# Designing a Minibinder Against a CBS Domain-Containing Protein

The surface covered by the binder was a set of helices offering exposed nonpolar side chains, with charged residues among them. It belonged to a CBS domain-containing protein from Bacillaceae, and the binder was a helical miniprotein of 94 residues. All structures and binding effects described here came from computation, not from measurement.

Target sequence: MLQQVNQFRDEIMSKEIGTLIIPKKNVIVIRSKWNLEQALNKLIESGWSSVPVLNDQNEVEGTISKTLILEHARLERVPFYHDFQRKLVHDSMQSHVPTLSEDTLLRYGIELLVDWPYLPIVNKQKKFSGILTRRSVLDYLLKVFYEEVNE

Starting binder: SVKEEIEEIFTEKNKKRLKKYVKNPKEVSDDEKEAYELFILAALAIALENGLITKKEFKEIMKLFRKAQKGEDSDKNYRKVVKKLFKIFDRVLN

The predicted pose of the binder on its target:
Amino acid sequence: MLQQVNQFRDEIMSKEIGTLIIPKKNVIVIRSKWNLEQALNKLIESGWSSVPVLNDQNEVEGTISKTLILEHARLERVPFYHDFQRKLVHDSMQSHVPTLSEDTLLRYGIELLVDWPYLPIVNKQKKFSGILTRRSVLDYLLKVFYEEVNE
Amino acid sequence: SVKEEIEEIFTEKNKKRLKKYVKNPKEVSDDEKEAYELFILAALAIALENGLITKKEFKEIMKLFRKAQKGEDSDKNYRKVVKKLFKIFDRVLN
């Protein structure tokens, strides 16, 4: 009984989010200096609704989505095809996304995932290493909870 | 402290979100449902870790949660889970 509680606590309270990320090699990313046409084409081709935006130093600057690109064009009162080659991802991206380090504990990542569908994750050098998604965390938690139920 | 752990997760914002969900579950998108499920599981982990529920109670709540995930009277079963969580945490916070 006491040993089971300690094991459950370790799997949740001591778990570092870096072990649960989708690694950068499997994540579509967009560069902040790309134009909006390049970004929109990449998002459409990949099927991703939102992706991280990186600078030339591979640091996270924000996220971009098809919705953000189209809303930016709508608010500017410009036919959305005419300016996409001139405007940059940096101008339309969400720059206030929380970014976490790989050694952040899972419980703190879960709190942010309530409001953010995914979070960009960085290594000790502040370089992009992957993303933490609600699905990856849910799948992990359900596995841990299922093991606890069957004991 | 246990109270501080609960207050970090069981904020007034998150309580309002859960209440909105149980009142109007058809108005909740699949993305919002994942967020609520994450919150429910985190709250259960805190409750079990801190001895606020027995292992028997934990198994009962998880049974309801799994039924809701599989589509078995989802609204009713999620509502039962949320009510049990509120009762547990109100006891600690008050």

Binder helix 3 supplied most of the interface, helix 4 lay against the target's C-terminal end, and helices 1 and 2 added salt bridges. Each mutant was built on, and compared with, the baseline: the best design up to that point.

## 1. E8R

Binder E8, in helix 1, only grazed target R107, Y108 and E111. With E8R, the complex was predicted to form more readily, and this mutant became the baseline.

The arginine lay against target E111 and formed a salt bridge with it. The swap probably helped by replacing an acid near another acid with a long side chain of complementary charge.

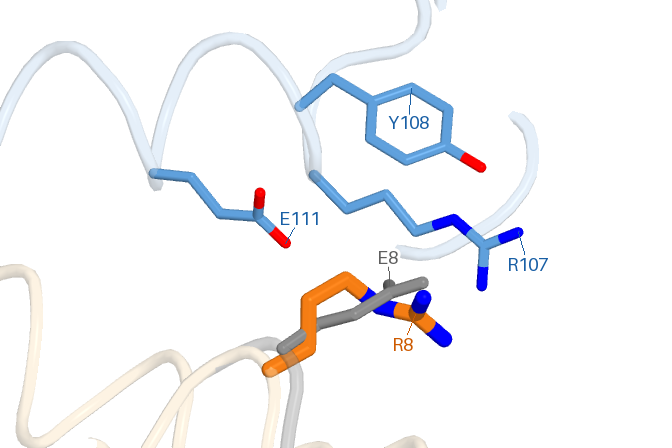
E8R near target R107, Y108 and E111, with the old side chain in gray, the new one in orange and target residues in blue. Only one of the repeated predictions is pictured each time, with dashes for its possible hydrogen bonds; a bond that most other predictions lack is treated as absent in the text.

## 2. E34A/E37W/E49S

In binder helix 3, E34 touched target R134 and L138 and paired with R135. Binder E37 touched target L138, while E49 lay against target R9 and M13, salt-bridging the arginine. The predicted interaction suffered badly, and the baseline stayed.

Alanine and tryptophan made only glancing contacts, serine touched target F8 and R9, and both salt bridges disappeared. Thinner packing along the helix was a likely cause, although no single swap could be blamed.

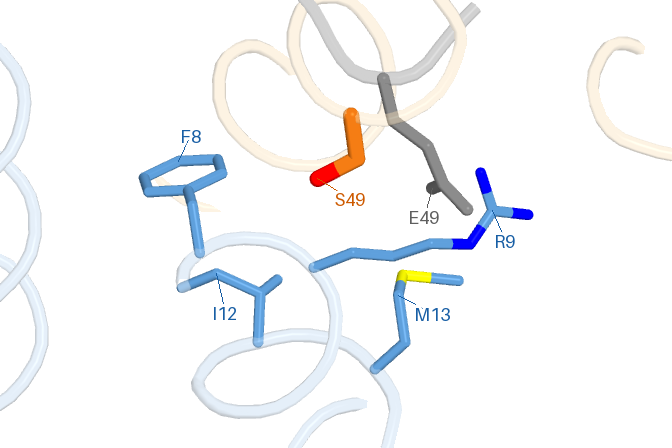
E49S beside target F8, R9, I12 and M13.

## 3. L44F

Binder L44, in helix 3, rested on target F145. The computed consequence of L44F was a large loss in complex formation, so leucine was retained.

Phenylalanine found no lasting contact with the target, and binder F58 lost touch with target E148. The rigid ring probably did not fit where leucine had, a reminder that hydrophobic residues differ in shape.

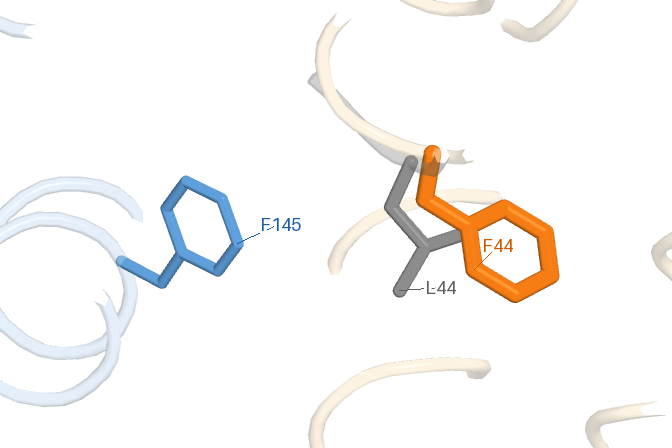
L44F beside target F145.

## 4. R66K/Q69K

In binder helix 4, R66 lay against target Y146, while Q69 touched target L142 and hydrogen-bonded to Y146. With both lysines, the complex was expected to form about as readily, and the baseline did not change.

Both residues kept their packing partners, but binder K69 lacked the hydrogen bond and brought positive charge near target R135. These positions apparently tolerated some change in polar chemistry.

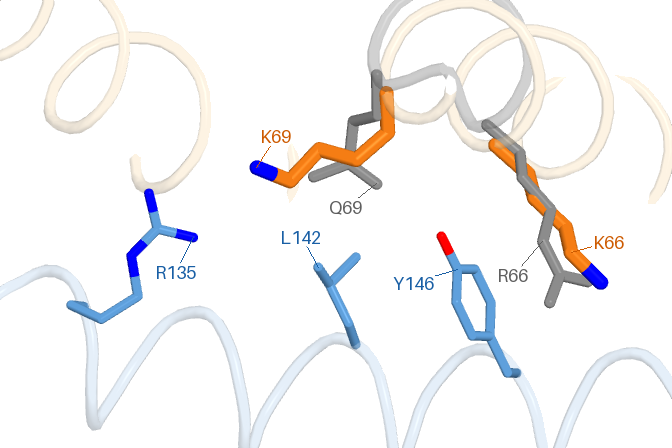
Q69K and R66K near target R135, L142 and Y146.

## 5. R17E/E34V

Binder R17, in helix 2, formed a salt bridge with target D115. Binder E34 paired with target R135 and touched R134 and L138. The modelled interaction suffered severely, and the mutant was discarded.

The binder could not be placed reliably on the target, so no new contacts could be read. An acid facing target D115 would plausibly be repelled, but the short, branched valine might also have contributed.

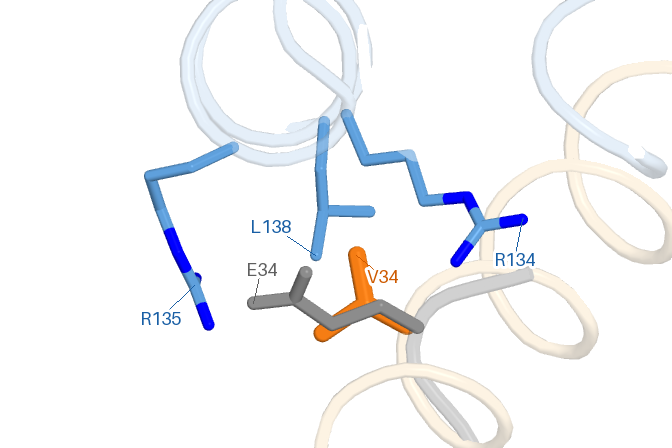
E34V with target R134, R135 and L138.

## 6. R8L/F65M/Q69I

Binder R8 paired with target E111. In helix 4, binder F65 and Q69 both touched target L142, and Q69 hydrogen-bonded to target Y146. The predicted result was a large loss in complex formation, and none of the swaps was kept.

Leucine scarcely reached target E111, methionine held no steady contact, and isoleucine touched target L142 without the hydrogen bond. Weakening two separate parts of the interface at once may have been too costly.

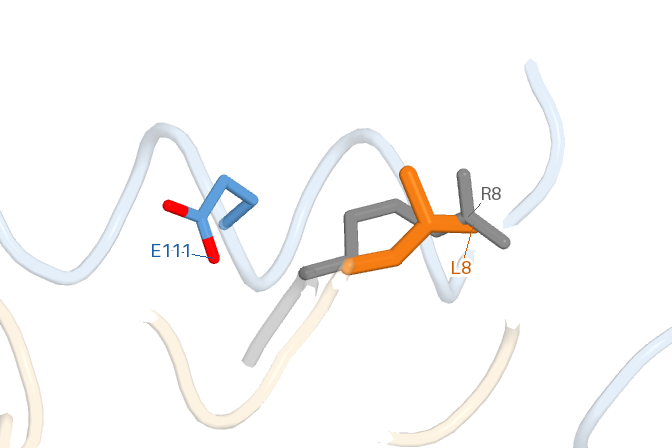
R8L beside target E111.

## 7. R8Y/F65M

This mutant again replaced binder R8, the partner of target E111, and binder F65, which rested on target L142. The complex was predicted to form about as readily as before, so the baseline stood.

Tyrosine settled against target Y108, and methionine again lacked a steady contact. Aromatic packing may have compensated for the missing salt bridge. Since F65M was tolerated here, it seemed unlikely to explain the previous loss alone.

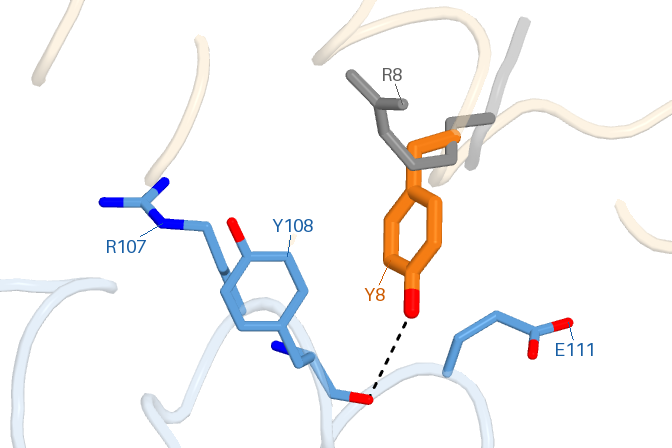
R8Y near target R107, Y108 and E111.

## 8. I9H/A45T

Binder I9, in helix 1, touched target E111, and binder A45, in helix 3, sat against target F8 and F145. The computed interaction was essentially unaffected, and the swaps were not carried forward.

Histidine only brushed target E111, as threonine did target I12, M13 and F145. Binder R8 and E49 lost their salt bridges, while binder F39 and L48 gained packing on target V114 and F145, respectively. The changes may have offset one another, and neither bridge appeared indispensable.

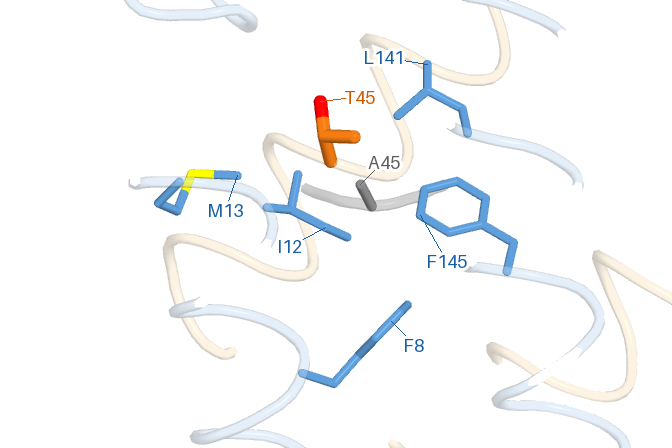
A45T among target F8, I12, M13, L141 and F145.

## 9. E34Q/E49I/F58L

Binder E34 and E49 formed salt bridges with target R135 and R9, respectively, alongside their packing contacts. Binder F58, in helix 4, touched target F145, E148 and V149. The predicted consequence was a gain in complex formation, and all three swaps joined E8R in the baseline.

Glutamine kept the contacts with target R134 and L138, and leucine those with target F145 and V149. Isoleucine nestled among target F8, R9, I12 and M13. Better coverage of this largely nonpolar patch plausibly outweighed the lost salt bridges, although the swaps were not tested separately.

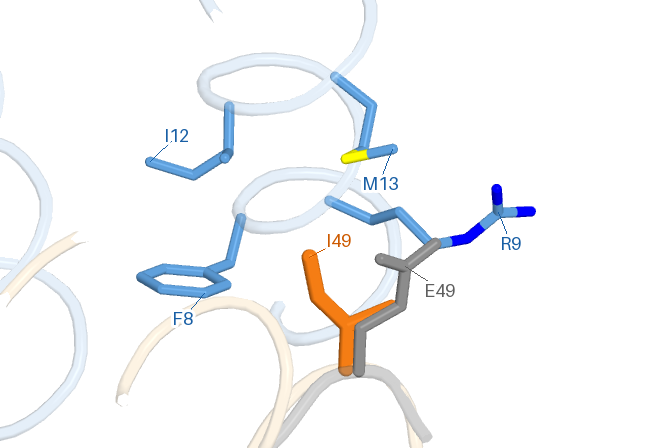
E49I among target F8, R9, I12 and M13.

## 10. A35V/L38W/I49Y

Along binder helix 3, A35 touched target V114 and R134, L38 sat among target L113, R134, V137 and L138, and I49 covered the patch around target F8. With these swaps, the complex was expected to form far less readily, and the baseline was retained.

No trustworthy arrangement of the two proteins emerged. Every swap added bulk at an occupied site, so crowding was a reasonable guess.

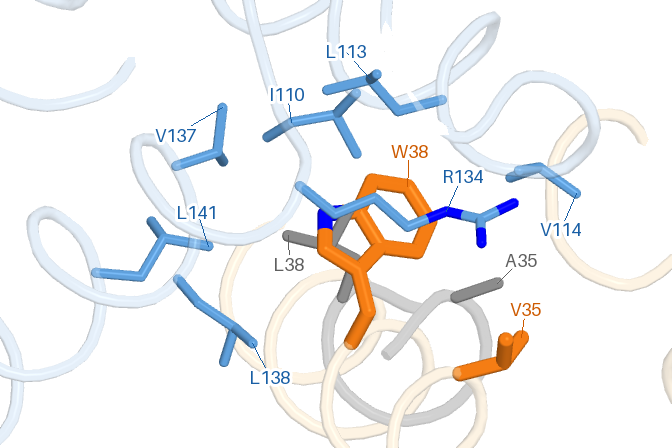
L38W and A35V with target residues including L113, V114, R134, V137 and L138.

## 11. K87E

Binder K87, in helix 5, had no persistent contact with the target. The modelled interaction was about the same after the swap, and lysine stayed.

Glutamate also made no steady contact, although binder E37 slipped off target L138. The charge reversal probably lay too far from the interface to matter.

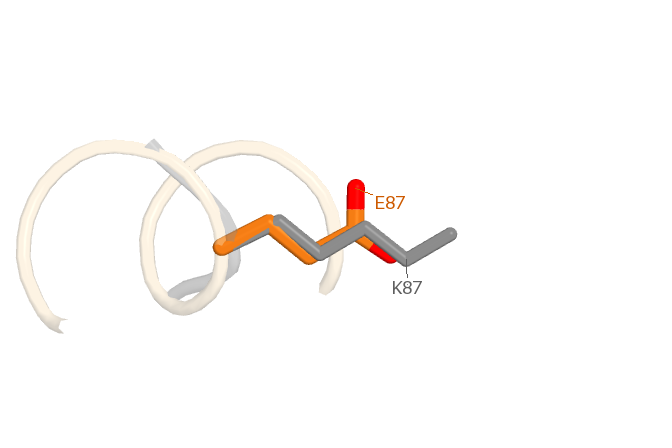
K87E, with no target residue close enough to draw.

## 12. F39I/Q69H

Binder F39, in helix 3, lacked a steady target contact, and in this baseline Q69 only skimmed target L142 and Y146. The computed effect on complex formation was a gain, and both swaps entered the baseline.

Isoleucine met target V114, histidine lay against target L142, and binder R66 gained a hydrogen bond to the backbone of that leucine. Closer packing at either site, or both, could have produced the improvement.

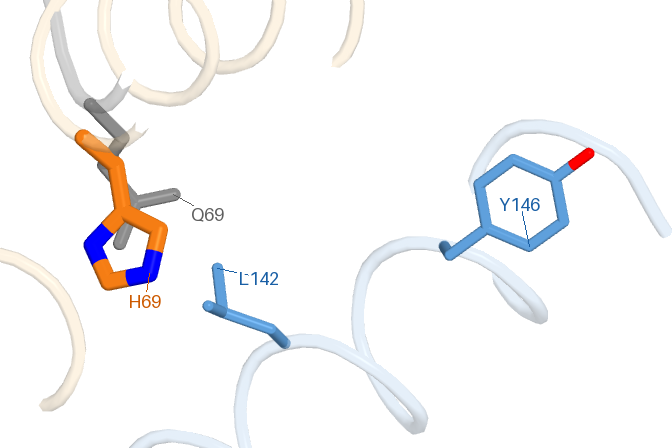
Q69H near target L142 and Y146.

## 13. M62Q

Binder M62, in helix 4, rested on target F145. With M62Q, the complex was predicted to form much less readily, so methionine was kept.

Glutamine hydrogen-bonded to the backbone of target F145 and touched target V149, but no longer packed against F145. Several contacts elsewhere also vanished. The new bond apparently could not repay the cost of putting a polar amide in nonpolar surroundings.

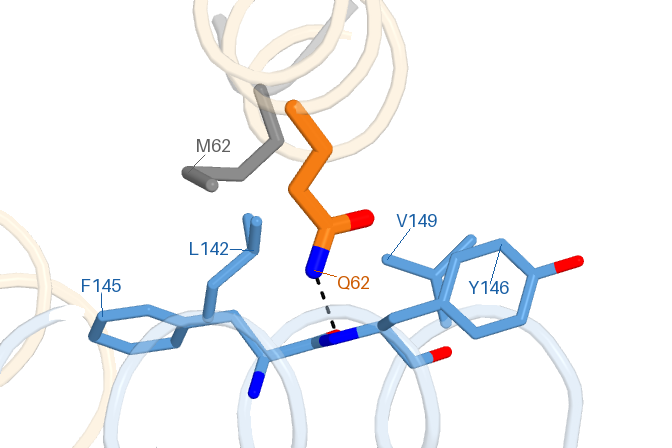
M62Q among target L142, F145, Y146 and V149.

## 14. L48F/I49V/L58E

Binder L48, in helix 3, touched target F8 and E148; I49 covered target F8, R9, I12 and M13; and L58 lay on target F145 and V149. The predicted interaction suffered greatly, leaving the baseline in place.

Phenylalanine touched target V5 and F8, while valine no longer packed against target I12 or M13. Glutamate still met target F145 but sat near the like-charged target E148. Repulsion and reduced nonpolar coverage were both plausible causes.

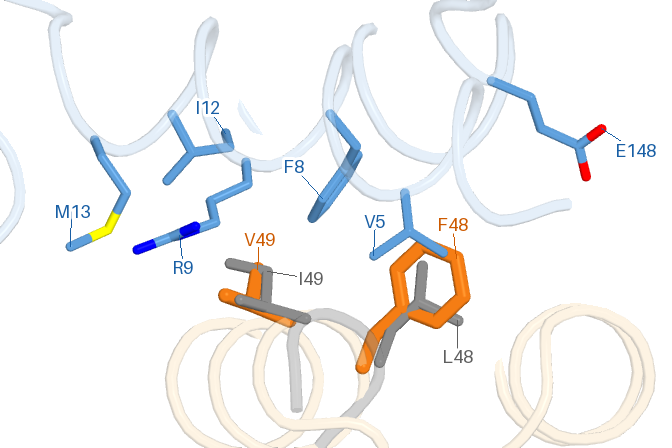
I49V and L48F near target V5, F8, R9, I12, M13 and E148.

## 15. L41V/I49F

Binder L41, in helix 3, contacted target L141, L142 and F145, and I49 occupied the patch around target F8. The modelled consequence was a loss in complex formation, and neither swap was adopted.

The shorter valine lost target L142. Phenylalanine kept all of isoleucine's partners, but binder A45 lost its contact with target F8. Too little reach at position 41 or too much bulk at 49 could have been responsible.

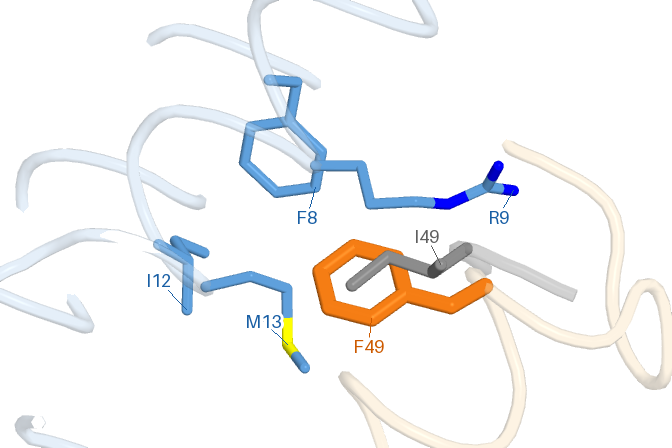
I49F among target F8, R9, I12 and M13.

## 16. M62I

This swap returned to binder M62 and its contact with target F145. With isoleucine, the complex was expected to form about as readily, and the baseline kept methionine.

Isoleucine preserved the packing on target F145. Set beside M62Q, this suggested that nonpolar character mattered more here than exact shape.

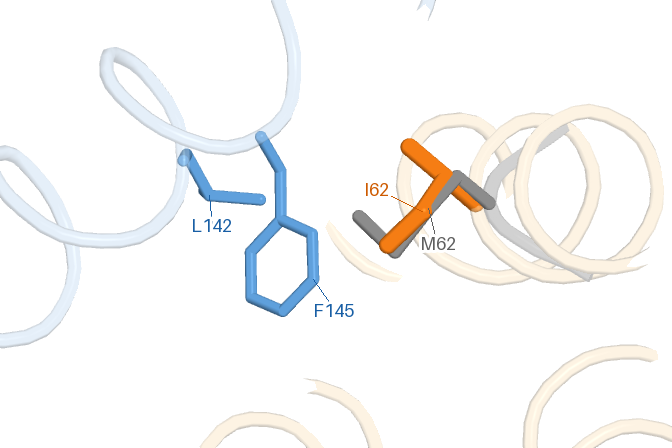
M62I near target L142 and F145.

## The best design and what the target wanted

The best design carried E8R/E34Q/F39I/E49I/F58L/Q69H. It was predicted to bind far better than the starting binder, and its interface was modelled with confidence.

Final binder: SVKEEIERIFTEKNKKRLKKYVKNPKEVSDDEKQAYELIILAALAIALINGLITKKELKEIMKLFRKAHKGEDSDKNYRKVVKKLFKIFDRVLN

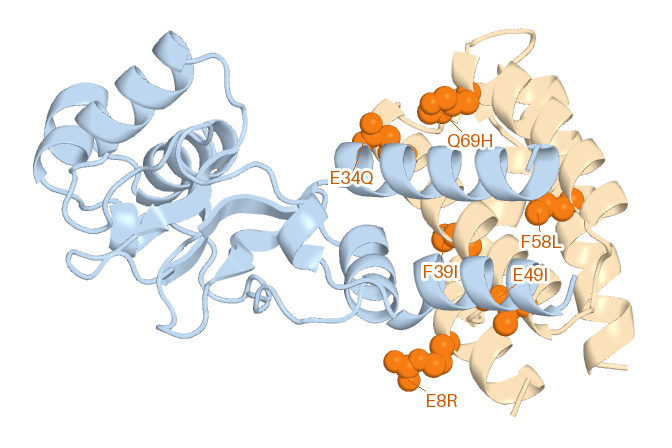
The whole final complex, with the target in pale blue, the binder in pale orange and side chains that differ from the start as orange spheres.

The predictions favored a mostly aliphatic core on binder helices 3 and 4. Leucines at 38, 41, 44 and 58, with methionine or isoleucine at 62, covered the target helix bearing L138, L142, F145 and V149. Binder A45, L48 and I49 covered the patch around target F8. Isoleucine at 39 and histidine at 69, favored as a pair, added packing on target V114 and L142.

Around that core, the favored design offered R8 to target E111, and K13 and R17 to target D115. Tyrosine appeared tolerable at binder position 8, and glutamine served at 34 without a salt bridge.

The predictions argued most directly against phenylalanine at binder position 44 and glutamine at 62. Less certainly, because the swaps came in groups, they disfavored acids at 17 and 58 near target acids, extra bulk at 35 and 38, shorter side chains at 34 and 41, and smaller or aromatic replacements for isoleucine at 49.